# Nanobody design against a bacterial nucleotidyltransferase family protein

Target, a bacterial nucleotidyltransferase family protein: MKTAEDILALIAADSSRLHLLRVLREVGPEGAWIGAGFVRNAVWDHLHGYGEATPLADIDVLHFAPRALDPQADADFEAALRRRCEAPWSVKNQARMHLRNGDRPYRDCADALCHWAETCTAVALRLVGERLELLAPLGVDDLLALKVRPTAHFAGKPEVYRRRLREKNWTARWPLLDISGSSQTPGP

Starting nanobody binder, numbered sequentially: QVQLQESGGGLVQAGGSLRLSCAASGGTERILLMAWFRQAPGKAREFAAGIFVTTGSTDYEDSVKGRFTISRDNAKNTMYLQMNSLKPEDTAVYYCAAQVVTWENNVVTLDLDYYWGKGTQVTVSS

Folding the sequences together gives this model.
Amino acid sequence: MKTAEDILALIAADSSRLHLLRVLREVGPEGAWIGAGFVRNAVWDHLHGYGEATPLADIDVLHFAPRALDPQADADFEAALRRRCEAPWSVKNQARMHLRNGDRPYRDCADALCHWAETCTAVALRLVGERLELLAPLGVDDLLALKVRPTAHFAGKPEVYRRRLREKNWTARWPLLDISGSSQTPGP
Amino acid sequence: QVQLQESGGGLVQAGGSLRLSCAASGGTERILLMAWFRQAPGKAREFAAGIFVTTGSTDYEDSVKGRFTISRDNAKNTMYLQMNSLKPEDTAVYYCAAQVVTWENNVVTLDLDYYWGKGTQVTVSS
Repeated sequence: MKTAEDILALIAADSSRLHLLRVLREVGPEGAWIGAGFVRNAVWDHLHGYGEATPLADIDVLHFAPRALDPQADADFEAALRRRCEAPWSVKNQARMHLRNGDRPYRDCADALCHWAETCTAVALRLVGERLELLAPLGVDDLLALKVRPTAHFAGKPEVYRRRLREKNWTARWPLLDISGSSQTPGP
Repeated sequence: QVQLQESGGGLVQAGGSLRLSCAASGGTERILLMAWFRQAPGKAREFAAGIFVTTGSTDYEDSVKGRFTISRDNAKNTMYLQMNSLKPEDTAVYYCAAQVVTWENNVVTLDLDYYWGKGTQVTVSS
């Protein structure tokens, strides 16, 4: 597995993840993506040779609706998604998340992803018709290399980043991950 | 649009060999995967063999492993299926298929729908 296209091929063969993407496509919110662990964990499981998918603690749905900022709208979508398919759906309108995150307003979902903690987490998938789309504004190189590195945004927040890595404890499940140098950034 | 044209089908006796070709045209730089599917009479179309264009990685359905070999000539945009030790149960229409990708503004897109050729008949007599 060496390219973004290989990630798409992996997900295209994953009937459970395709089902979740189809449910999102049917229910909404419009223009939504499923990101973070939904993509990242599938790649990590594959690169570790695991035959059984690691359970997802959350199904992280992101969308960008600047005219619908009431958090109740996201909660209503979560309920609708759960009625259609029982899963740990989490819906977050990125147009409202900058205040909670202490960031400037985001321009779109891609911009919001650039502010997430790890480069390998800043990825998302959606279905538009029968087209599987991967959004990866920071690329997929670290993800495919099993490297856990902060985004440029989180490189400026090293205490928060280190605490997140400790709490996640990803090497317990994925021992091949390269998390070394969490206080050091390898050169570009 | 990607277009696929199969050739090389025909009648062969059990134990014999046959080589199928699939020539691709129209936007071939977007092809990620080419594959052979087959459809026996009264059955669903089933995957037989596939090849990733960029890596050359191959995959085979279990019933054809060791007997069939998929390959590709990059210069000619042509995929081949070498079928050896043919059995009567290999009798089917063989379809060439391709999946395409596109790149646009940080988004990579895979079309889940295959582009299909018209098929070529392979008949293995006992």

Every structure and binding outcome here is computed, and none is measured.

## CDR3 near target Glu130

Q: Binder Thr109 rests on target Arg131 and Glu133, while Asp111 grazes target Glu130 and Arg131. Leu112 touches target Ala12, Glu130 and Leu132, with a backbone hydrogen bond to Glu130. Does the candidate with T109I, D111Y and L112P bind more tightly than the starting design?

A: No; predicted binding is far weaker, and no reliable pose emerges. Proline may disrupt the backbone pairing, but this candidate cannot separate the swaps.

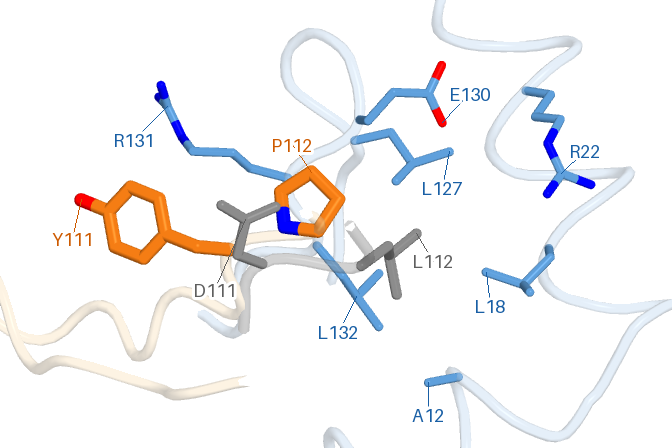
L112P and D111Y near target Glu130, Arg131 and Leu132, with old side chains gray, new ones orange and target residues blue. Dashes in these pictures mark polar contacts in a single prediction; the text goes by what most predictions agree on, which may be fewer bonds.

Q: Does D111Q alone, at that lightly engaged position, make this a weaker binder?

A: No, predicted binding is essentially unchanged. Binder Gln111 hydrogen-bonds to the backbone of target Glu130, apparently to little benefit. The starting design stays.

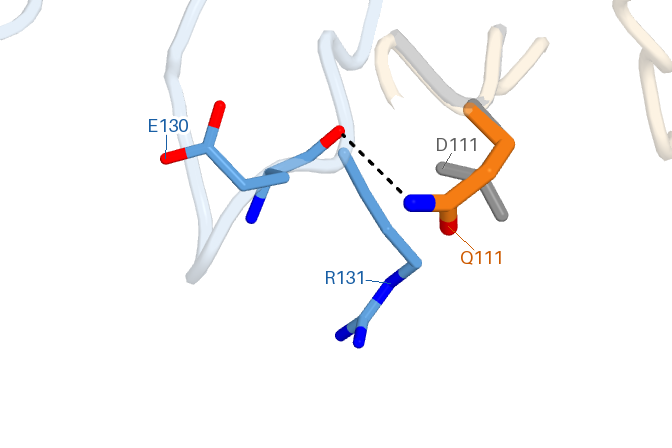
D111Q beside target Glu130 and Arg131.

## The helix around target Glu5

Q: Binder Leu32, in CDR1, leans on target Glu5. Does L32F make a better binder?

A: Yes, it is predicted to, and this becomes the best design so far. Phe32 touches target Glu5 and Ala9, while binder Phe52 loses Ala9. The broader ring probably covers more helix surface, where alanine leaves room.

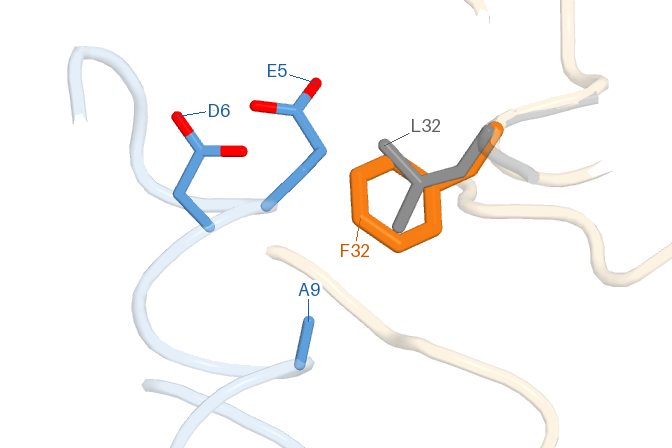
L32F with target Glu5, Asp6 and Ala9.

Q: Binder Thr55, in CDR2, brushes target Asp6. In CDR3, Val101 touches target Glu5, and Asn106 meets target Pro137 and pairs backbones with Ala136. Would T55L, V101Y and N106T hurt binding?

A: Yes, they are predicted to hurt badly. Leu55 and Thr106 keep the old contacts, and Tyr101 adds target Leu8 and a hydrogen bond to the Glu5 backbone. These contacts do not explain the drop.

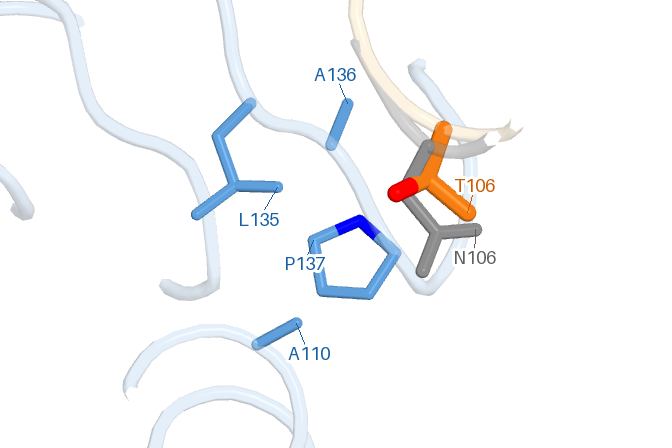
N106T near target Leu135, Ala136 and Pro137.

Q: With only V101Y, replacing the valine against target Glu5, is binding less or more avid than in the best design so far?

A: Far less avid, by prediction, so this swap could account for the previous result. Tyr101 makes the same added contacts. Perhaps its bulk strains the fit against the helix.

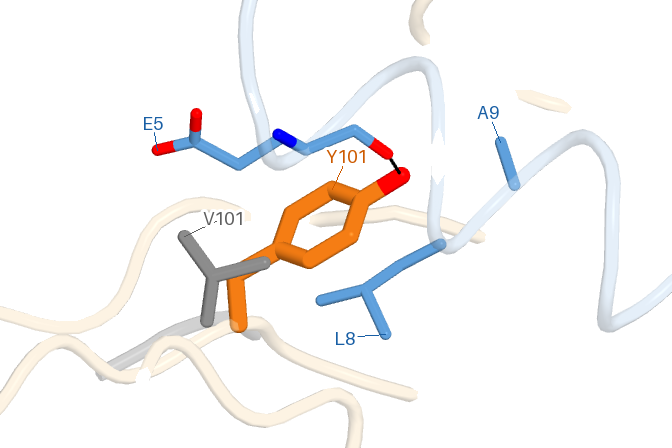
V101Y with target Glu5, Leu8 and Ala9.

Q: Binder Trp103 touches and hydrogen-bonds to target Glu5, Asn106 pairs with target Ala136, and Leu110 rests on target Leu8 while pairing backbones with Leu132. Do W103Y, N106T and L110A tighten binding?

A: No; modelled binding is weaker. Each new residue keeps its partners, and binder Phe52 regains target Ala9, but binder Val108 loses Glu5. Smaller side chains may fill the interface less well, though no single swap can be blamed.

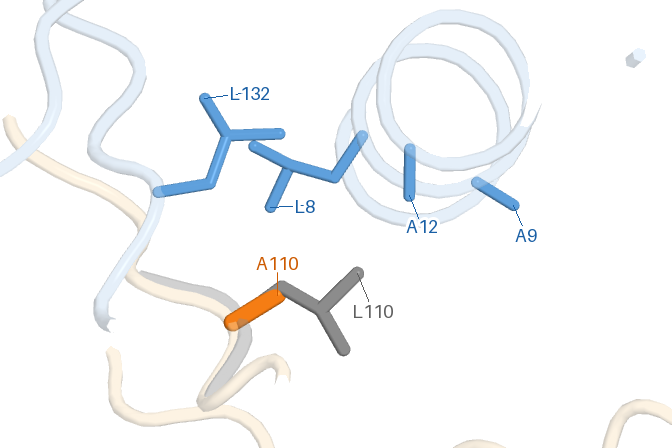
L110A among target Leu8, Ala9, Ala12 and Leu132.

## CDR3 along the target's strand

Q: Binder Val107 contacts target Trp33, Glu133 and Leu135, Leu110 covers target Leu8, and Asp113 lies against the similarly charged target Glu130. Do V107I, L110A and D113Y weaken binding?

A: Yes, predicted binding is much weaker, with no dependable pose. Removing a likely charge repulsion is evidently not enough in this combination.

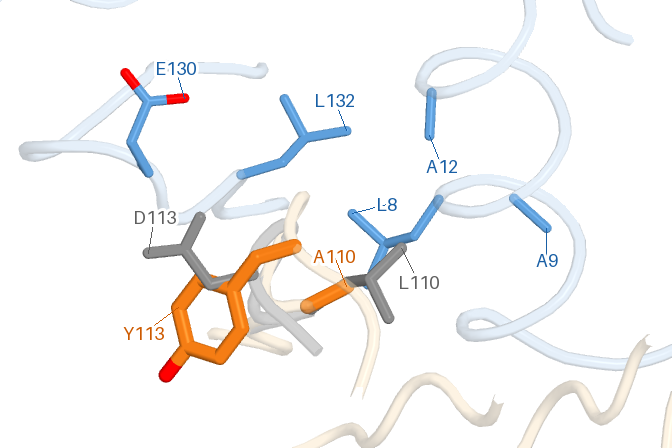
L110A and D113Y near target Leu8, Glu130 and Leu132.

Q: Binder Leu112 lies on target Leu132 and Glu130, bonding to the latter's backbone. Does L112P alone make a better binder?

A: No, a far worse one is predicted, and its placement is uncertain. Proline lacks both leucine's reach and a backbone NH, so packing and strand pairing could each suffer.

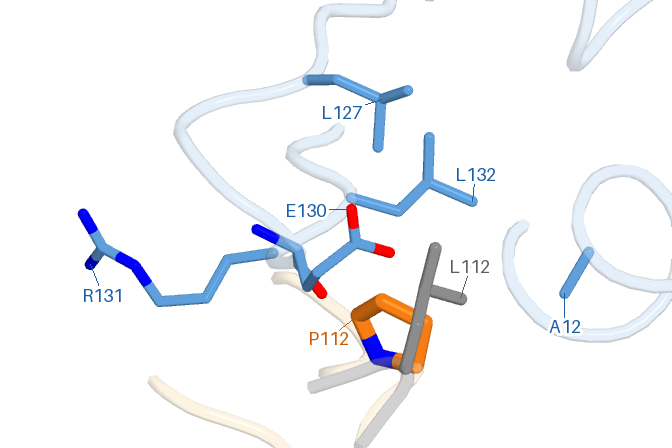
L112P laid onto the earlier design's pose, near target Glu130 and Leu132.

Q: Binder Val108 touches target Ala4, Glu5 and Leu8 and pairs backbones with Leu134. Nearby, Val107 meets target Trp33 and Leu110 pairs with target Leu132. Would V107I, V108L and L110P hurt binding?

A: Yes, severely, according to the prediction, which finds no trustworthy pose. Proline within a paired strand is a plausible cause, although the other swaps may contribute.

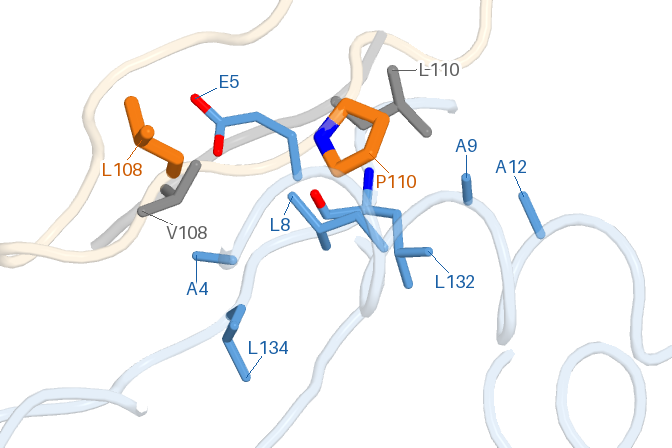
V108L and L110P laid onto the earlier design's pose, near target Leu8, Leu132 and Leu134.

Q: Binder Thr55 skims target Asp6, Val107 sits on target Trp33, Glu133 and Leu135, and Thr109 on target Arg131 and Glu133. Do T55N, V107R and T109Y give less or more avid binding?

A: Much less avid binding is expected. Asn55 has no lasting contact, Tyr109 keeps its partners, and binder Val108 loses target Glu5. Arg107 gives up target Glu133 and approaches target Arg126, whose positive charge may repel it.

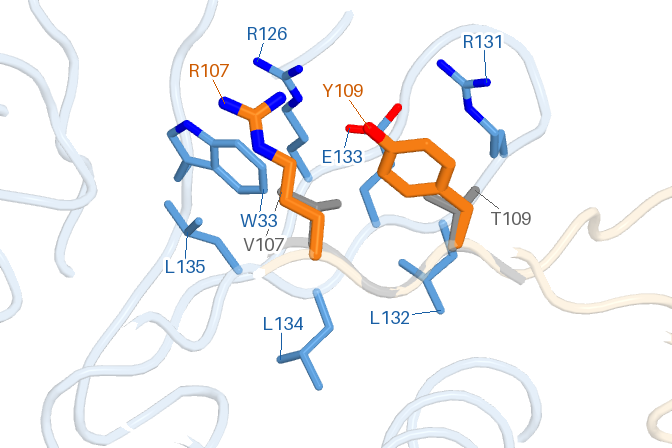
V107R and T109Y near target Trp33, Arg126, Arg131 and Glu133.

Q: Does L110A alone, shortening the side chain on target Leu8, bind more tightly than the best design so far?

A: No; computed binding is far weaker. Ala110 keeps target Leu8 and the Leu132 backbone bond, and binder Phe52 regains target Ala9, but binder Phe32 and Val108 both lose Glu5. Without other changes, the smaller residue may loosen packing on the helix.

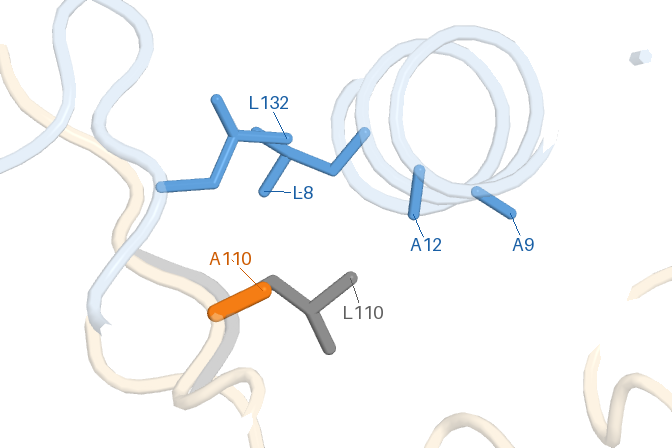
L110A with target Leu8, Ala12 and Leu132.

Q: Binder Val107 and Thr109 flank target Glu133, and Leu110 rests on target Leu8. Do V107S, T109R and L110Y make a weaker binder?

A: Yes, a far weaker one is predicted, with no convincing pose. Lost hydrophobic contact, repulsion from target Arg131 and crowding by tyrosine are all possible reasons.

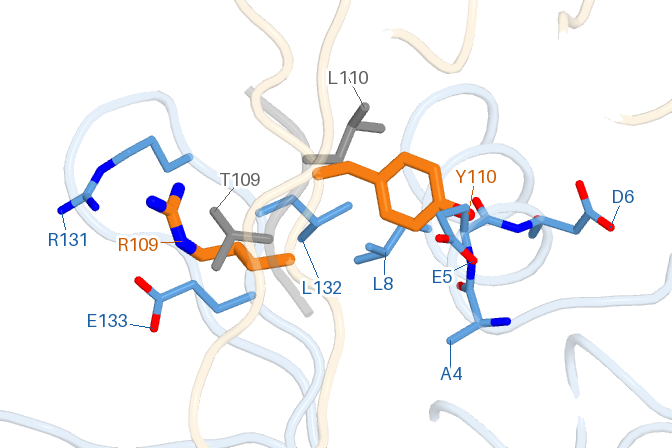
L110Y and T109R laid onto the earlier design's pose, near target Leu8, Arg131 and Glu133.

## CDR2 and CDR3 at the helix and strand

Q: Binder Thr55 only just reaches target Asp6. Does T55L alone make a better binder?

A: No, it is predicted to be about the same and is not kept. Leu55 still only grazes Asp6, probably too distant to matter here. Binder Val107 loses target Trp33, and Val108 loses target Glu5.

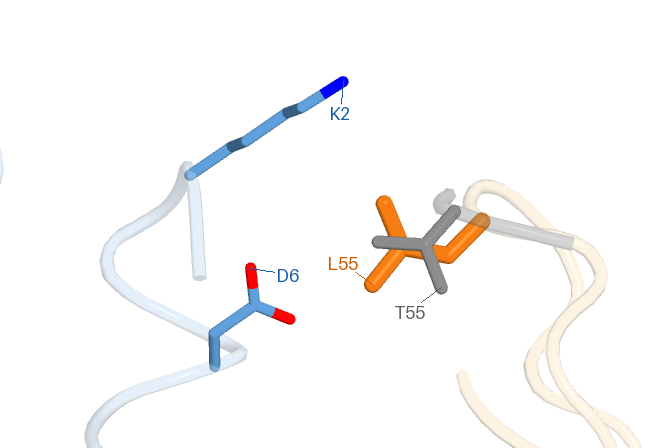
T55L near target Lys2 and Asp6.

Q: Would L112D, replacing the leucine against target Glu130 and Leu132, hurt binding?

A: Yes, it is predicted to hurt greatly, leaving no reliable pose. Aspartate would put negative charge beside Glu130. Like proline, it also removes leucine's hydrophobic packing, which may be the shared problem.

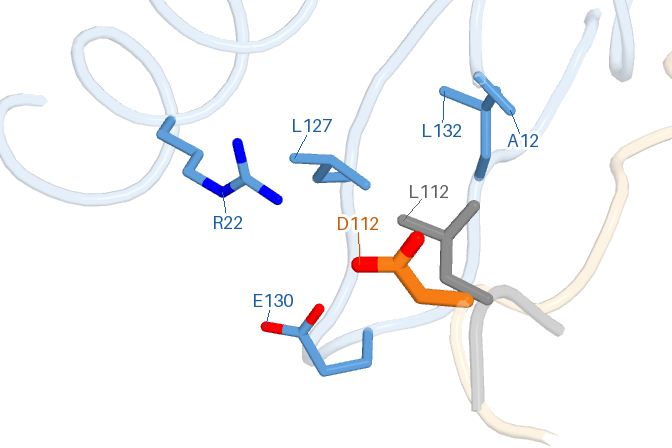
L112D laid onto the earlier design's pose, near target Glu130 and Leu132.

Q: Binder Thr55 brushes target Asp6, Trp103 hydrogen-bonds to target Glu5, and Leu110 touches target Leu8. Do T55L, W103Y and L110A give less or more avid binding?

A: Far more avid binding is predicted, and all three are kept. Leu55 now lies against target Met1, Asp6 and Ala9, with a backbone hydrogen bond to Asp6. Tyr103 keeps the Glu5 hydrogen bond, and Ala110 keeps its partners. Binder Arg30 forms a salt bridge with target Glu5, and Phe32 reaches target Leu8 and Ala12. Binder Val107 loses target Trp33 and Leu135, and Val108 loses Glu5.

Neither T55L nor L110A helps alone, and W103Y is never isolated. Together, the smaller residues at 103 and 110 may let the helix settle toward CDR1 and CDR2, within reach of Leu55.

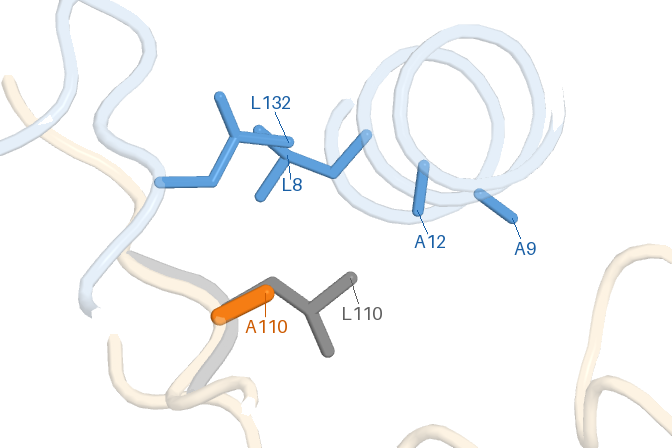
L110A beside target Leu8, Ala9, Ala12 and Leu132.

## The whole interface

This candidate is the best overall. It carries L32F, T55L, W103Y and L110A, has a confidently modelled interface, and is predicted to bind far better than the start.

Final binder: QVQLQESGGGLVQAGGSLRLSCAASGGTERIFLMAWFRQAPGKAREFAAGIFVTLGSTDYEDSVKGRFTISRDNAKNTMYLQMNSLKPEDTAVYYCAAQVVTYENNVVTADLDYYWGKGTQVTVSS

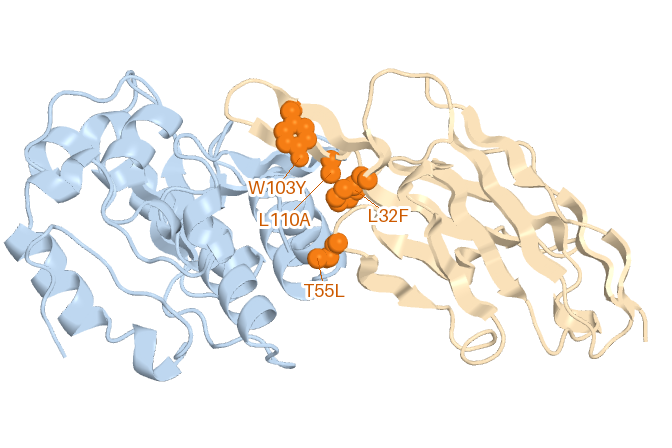
The final complex, with the target pale blue, the binder pale orange and side chains that differ from the start as orange spheres.

Along the target's strand, the predictions favor backbone pairing of binder Asn106, Val108, Ala110 and Leu112 with target Ala136, Leu134, Leu132 and Glu130, respectively. They favor hydrophobic leucine at 112 and retain compact side chains at 107 to 109.

On the helix, they favor hydrophobic cover from binder Phe32, Phe52 and Leu55 across target Met1, Leu8, Ala9, Ala12 and Ala13. Target Glu5 takes polar partners in binder Arg30, Thr54 and Tyr103, with a small valine alongside at 101.

They disfavor proline in the paired strand, aspartate at 112, tyrosine at 101 and, less certainly, arginine at 107 or 109. Alanine at 110 is favored only together with Leu55 and Tyr103, so these positions are best judged as a group.